Engineer: The target is a VOC family protein from Oscillospiraceae.

Target sequence: MSPHQGIHHISLKTQGEAQFQQVLAFYRDVLGCPLVRTWGAGGNSGAMLDLGNTLLEVTANGAPGLKKGLFGHIAFAAADVDALAERVRAAGRPVWMGPVDQNLGGGYPIRIAFCTGPAGEDIEFFQER

Starting minibinder: SPEEALEAVANLENYPLFMELHDRAINEGDADEAREIRDRFFAGEISFEELVRELREAIRRGQ

Folding the sequences together gives this model.
Amino acid sequence: MSPHQGIHHISLKTQGEAQFQQVLAFYRDVLGCPLVRTWGAGGNSGAMLDLGNTLLEVTANGAPGLKKGLFGHIAFAAADVDALAERVRAAGRPVWMGPVDQNLGGGYPIRIAFCTGPAGEDIEFFQER
Amino acid sequence: SPEEALEAVANLENYPLFMELHDRAINEGDADEAREIRDRFFAGEISFEELVRELREAIRRGQ
């Protein structure tokens, strides 16, 4: 039995309340991630959204100029990557890679796509074959 | 073409190289430039070989 209960959340920083609201709207309204709780105001605003198997924490107190860190992107499991990519495109955001079939290491067939969220974060949609 | 770009990144050797260079160019160089180079590639405007060259140059410029 694991000494922990798994991942509670992953934290995503945004630069101010405007970007914070854009990120909430994208994950909630386009990706279908229910808003679970909110707190604070202005540059101290925070929220958690339900990713299905864990939470995304979003806060408005991110430093300017943040880049990709050690965690390169979040990958959402998708039963139909093509439909999810089309949903993103219909919302006016580009899907800059895919959908495309890939075969990780030659033995792991998948279909993937990538978009970029409103804070500049890379998001992968990942369908196992 | 965009179709050729997708085929190139589906290649077993090209995909990890692209991911490395894309992440490095964003982090070590100008992120907007790196994303523009990426977008031109997936639009079919440059070849995979040109993509690699341009991303490496972007990384070098950020050093």

Every structure and outcome here is a prediction, with no experimental measurement behind it.

Should Y15->H/F18->I be considered a downgrade from the starting design?

Analyst: Yes, a predicted downgrade. In the binder's second helix, Y15 lies against target M97, Q102 and I112, and F18 against target W96 and M97. Histidine adds a hydrogen bond to Q102 but loses I112, while isoleucine makes no lasting contact. Reduced hydrophobic coverage is the likely cost, though neither substitution is isolated. The start remains the working design.

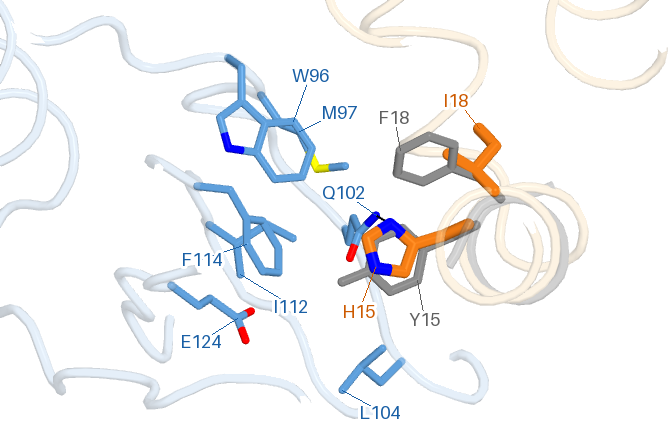
Y15->H/F18->I, with old side chains gray, new ones orange, and target residues including W96, M97, Q102 and I112 blue. Here and below, any dashes link polar atoms that lie close in one sampled model; the discussion ignores those that don't recur across predictions.

Engineer: Is the R38->L mutant worth pursuing for binding?

Analyst: No, it is predicted to bind far worse. R38, in the binder's third helix, rests against target W96. With leucine, no reliable bound arrangement emerges, so arginine's reach or charge may matter here.

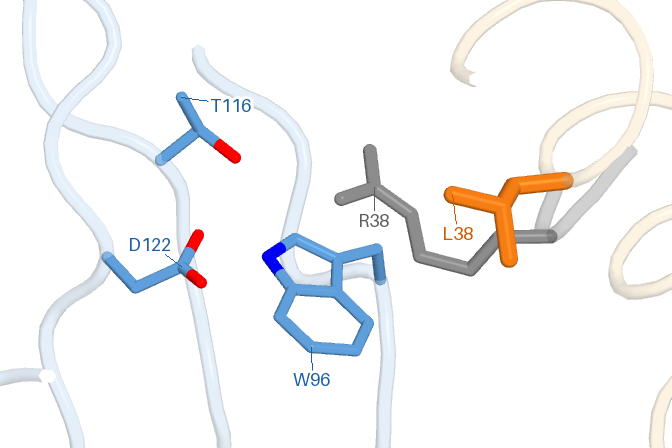
R38->L beside target W96, T116 and D122.

Engineer: Does L12->I disrupt association with the target?

Analyst: No, predicted association is essentially unaffected. This binder loop residue shifts its contact from target G106 to L104 and G105, suggesting that either hydrophobic shape fits. The working design keeps leucine.

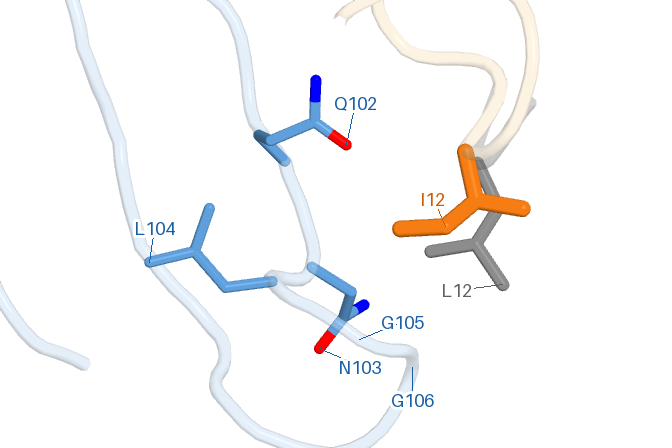
L12->I near target L104, G105 and G106.

Engineer: Say what V9->Y/R38->K does to the interaction.

Analyst: It greatly loosens the modelled interaction. V9, in the binder's first helix, has a backbone hydrogen bond with target Q102, and R38 touches target W96. The mutant cannot be placed confidently. Keeping a positive charge at 38 is not enough in this pair, but the bulky tyrosine could also be responsible.

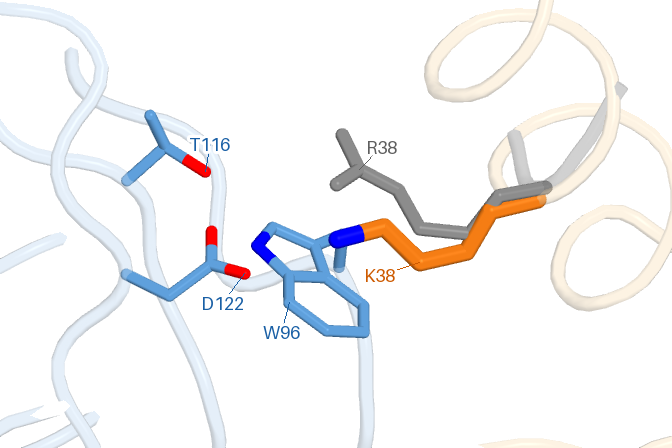
R38->K laid onto the earlier design's pose, with target W96, T116 and D122.

Engineer: Does Y15->T/G29->Y compromise recognition of the target?

Analyst: Yes, predicted recognition is severely compromised, leaving no dependable pose. Threonine removes the ring that covers target M97, Q102 and I112. Tyrosine replaces a binder loop glycine whose backbone hydrogen-bonds to target K67. Lost packing, a strained loop or both could explain it.

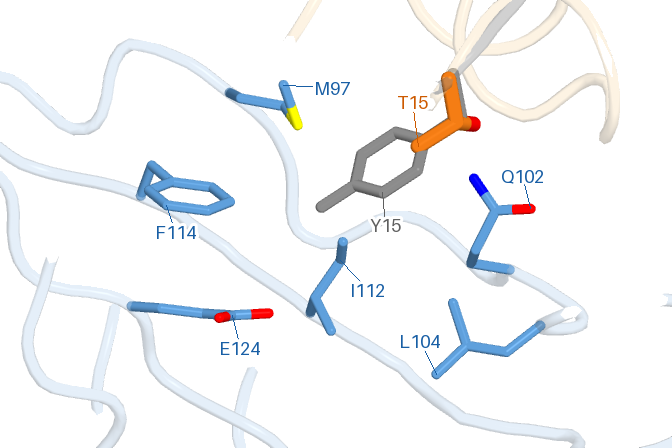
Y15->T laid onto the earlier design's pose, near target M97, Q102 and I112.

Engineer: Does A10->G/G29->A improve binding?

Analyst: No, it makes predicted binding worse. Binder position 10, in the first helix, only grazes target V100, D101 and Q102 either way, and A29 keeps the backbone bond to target K67. However, binder I26 loses its own backbone bond to K67, and binder D23 stops packing against target K68. Glycine may loosen the helix, or alanine may shift the loop.

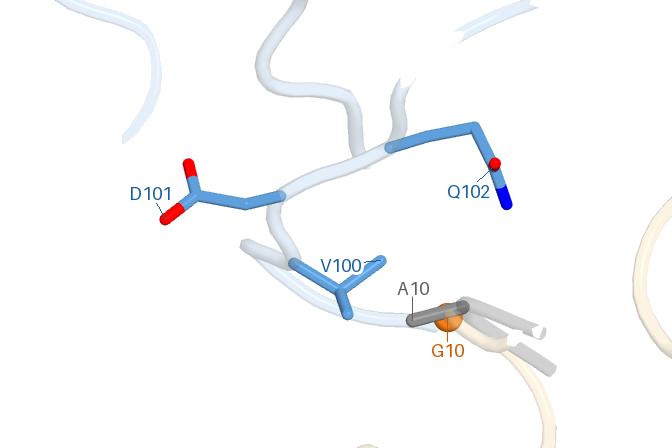
A10->G beside target V100, D101 and Q102.

Engineer: Is M19->R/R38->F a downgrade from the working design?

Analyst: Yes, a large predicted downgrade. M19, in the binder's second helix, sits against target F114, and R38 against target W96. The mutant gives no trustworthy complex. Putting a charge at a hydrophobic contact could hurt, as could losing R38.

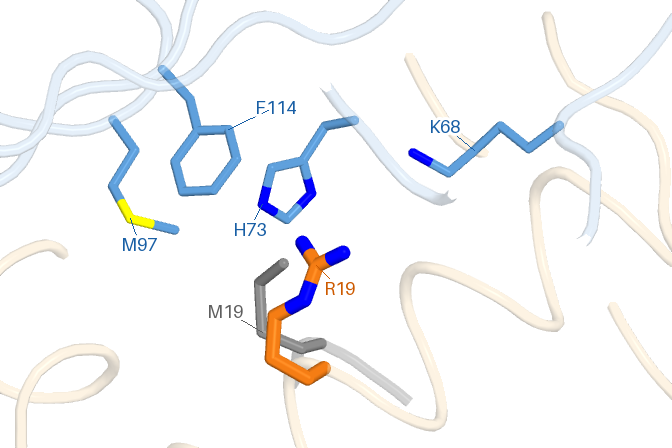
M19->R laid onto the earlier design's pose, with target K68, H73, M97 and F114.

Engineer: Is L6->I worth pursuing?

Analyst: No, it is expected to bind worse. Both side chains touch target V100 from the binder's first helix, and binder V9 even gains contact with target M97. The contacts don't explain the decline.

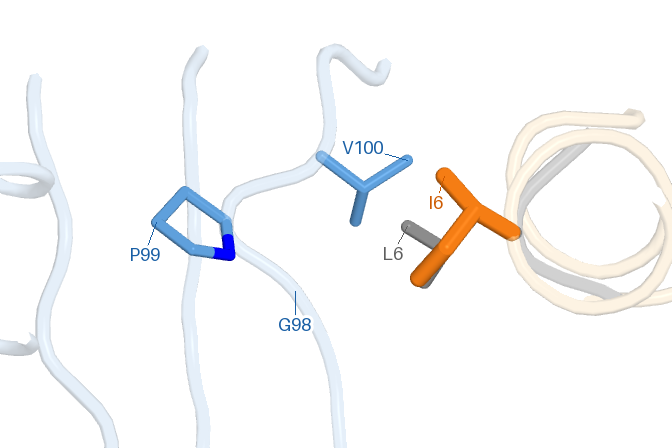
L6->I beside target G98, P99 and V100.

Engineer: Does L6->D disrupt association?

Analyst: Yes, computed association weakens. Aspartate still touches target V100 and adds a hydrogen bond to the backbone of target G98. Binder V9 gains contact with target M97, and binder R38 forms a salt bridge with target D122. These additions apparently cannot make up for replacing leucine.

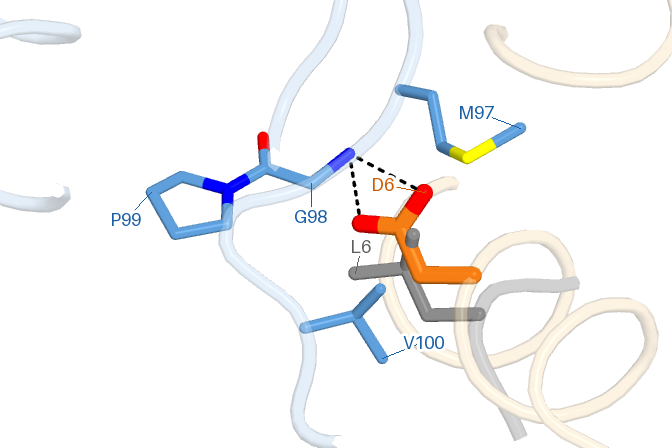
L6->D with target M97, G98, P99 and V100.

Engineer: Say what L6->K does to the interaction.

Analyst: It loosens the predicted interaction. Lysine touches target G98 as well as V100, but binder I26 and G29 lose their backbone bonds to target K67. Since isoleucine, aspartate and lysine all fall short, leucine's particular shape may matter beyond its hydrophobicity. The working design is still the start.

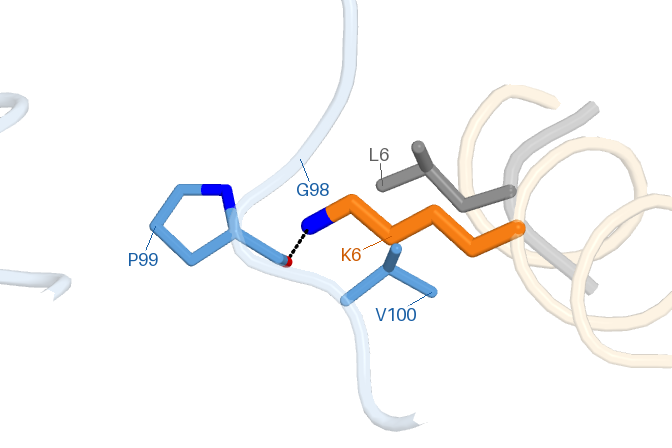
L6->K near target G98, P99 and V100.

Engineer: Does H22->Y/I26->Q compromise recognition?

Analyst: No, predicted recognition improves, and this becomes the working design. Both positions lie in the binder's second helix. Tyrosine keeps histidine's contact with target W96 and adds packing and a hydrogen bond with target D122. Glutamine stays against target K68, gives up isoleucine's backbone bond to target K67, and also hydrogen-bonds to D122. Supplying that carboxylate with donors plausibly helps, though neither substitution can be credited alone.

Elsewhere, the backbone bond to target Q102 passes from binder V9 to A10, and binder N27 trades a bond with target K67 for one with G69.

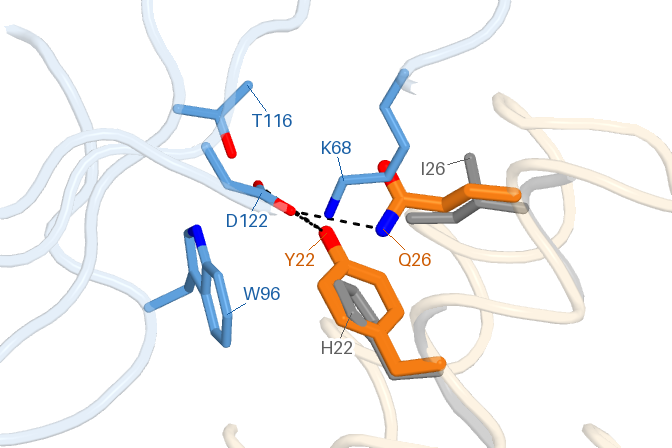
H22->Y/I26->Q with target K68, W96, T116 and D122.

Engineer: Does Y15->F improve binding?

Analyst: No, the prediction is roughly neutral. Phenylalanine retains contact with target M97, Q102 and I112 and adds F114, while binder F18 loses target M97. The ring seems to matter more than the hydroxyl. The working design keeps tyrosine.

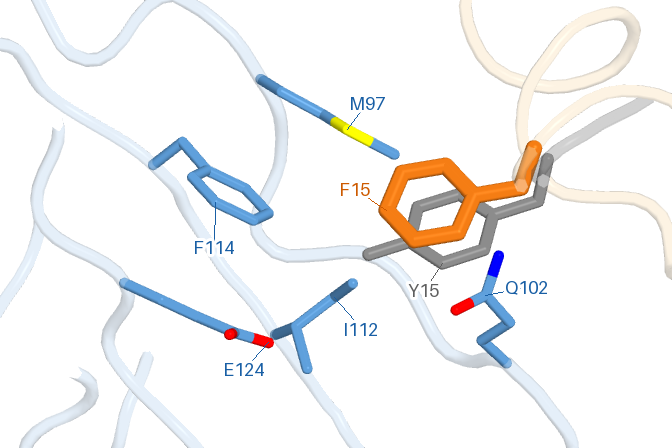
Y15->F among target M97, Q102, I112 and F114.

Engineer: Should Y15->T/G29->E count as a downgrade?

Analyst: Yes, a steep one in the prediction, with no credible bound pose. Threonine is probably too small to span target M97, Q102 and I112, but glutamate might also distort the binder loop beside target K67. Both mutants carrying T15 also replace G29, so the causes remain entangled.

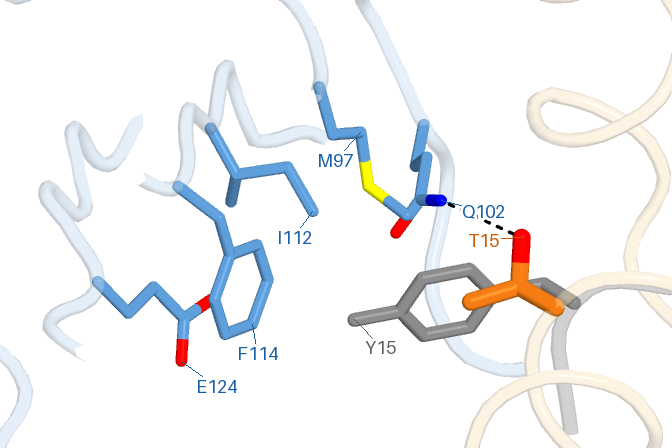
Y15->T near target M97, Q102, I112 and F114.

Engineer: Is A10->Q worth pursuing for binding?

Analyst: Yes, it is predicted to bind better, and it joins the working design. Alanine offers only a backbone bond to target Q102. Glutamine lies against target V100 and hydrogen-bonds to the backbone of target D101, while binder V9 regains its bond to Q102. A longer side chain ending in an amide seems well suited to this target strand.

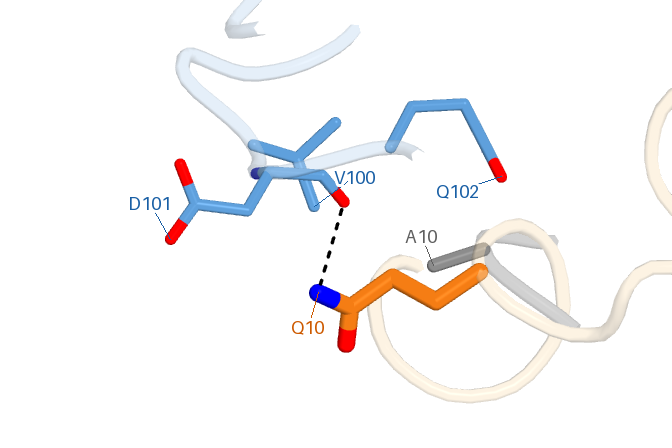
A10->Q beside target V100, D101 and Q102.

Engineer: Does Y22->F/F42->L disrupt association?

Analyst: Yes, modelled association is badly disrupted, and the binder's placement becomes uncertain. Phenylalanine lacks the hydroxyl that bonds to target D122. Leucine removes a ring in the binder's third helix that rests on target W96 and M97. Either loss could contribute.

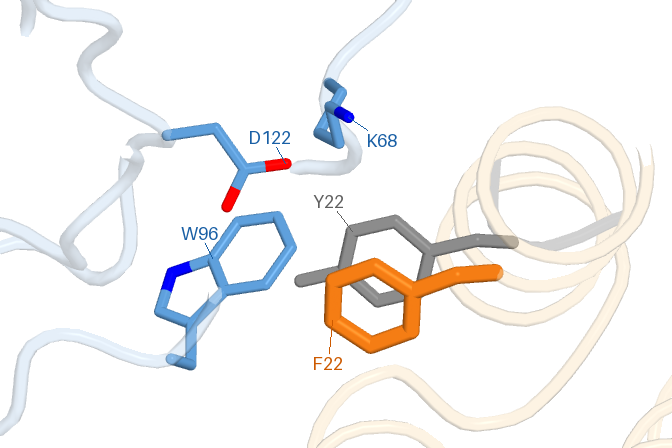
Y22->F with target K68, W96 and D122.

Engineer: Say what Y22->K does to the interaction.

Analyst: It loosens the computed interaction, so tyrosine stays. Lysine still touches target W96 and forms a salt bridge with target D122, but sits near the positive target K68. Binder Q26 loses its bond to D122, and binder L12 loses contact with target N103. Repulsion and the missing ring may outweigh the salt bridge.

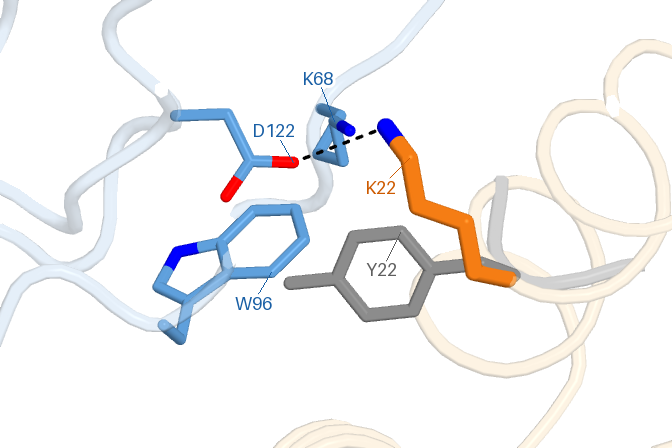
Y22->K beside target K68, W96 and D122.

Engineer: Which design is best overall?

Analyst: The one carrying A10->Q/H22->Y/I26->Q. It is predicted to bind far better than the start, with a confidently modelled interface.

Final sequence: SPEEALEAVQNLENYPLFMELYDRAQNEGDADEAREIRDRFFAGEISFEELVRELREAIRRGQ

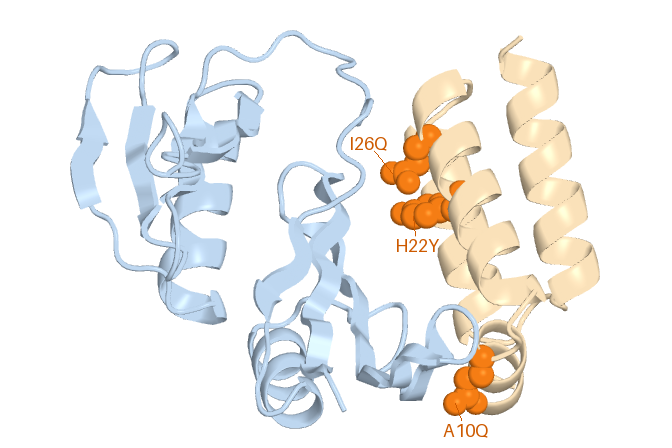
The final complex, with the target pale blue, the binder pale orange, and the A10->Q/H22->Y/I26->Q side chains as orange spheres.

Engineer: What does this target want from a binder?

Analyst: The predictions favor aromatic coverage around target W96, M97 and I112, supplied by binder F18, Y22, F42 and either tyrosine or phenylalanine at 15. They also favor neutral hydrogen-bond donors: binder Y22 and Q26 together at target D122, and binder Q10 at the backbone of target D101.

On the binder, they support keeping leucine at 6 and arginine at 38, which in the final model contacts target W96, T116 and D122. Position 12 accepts leucine or isoleucine. M19 and G29 look safest retained, though the evidence for them, as for F18 and F42, comes only from paired substitutions.

They argue against shrinking the aromatic side chains, placing a charge at binder position 6, or putting lysine at 22. An added hydrogen bond or salt bridge does not by itself mean better predicted binding.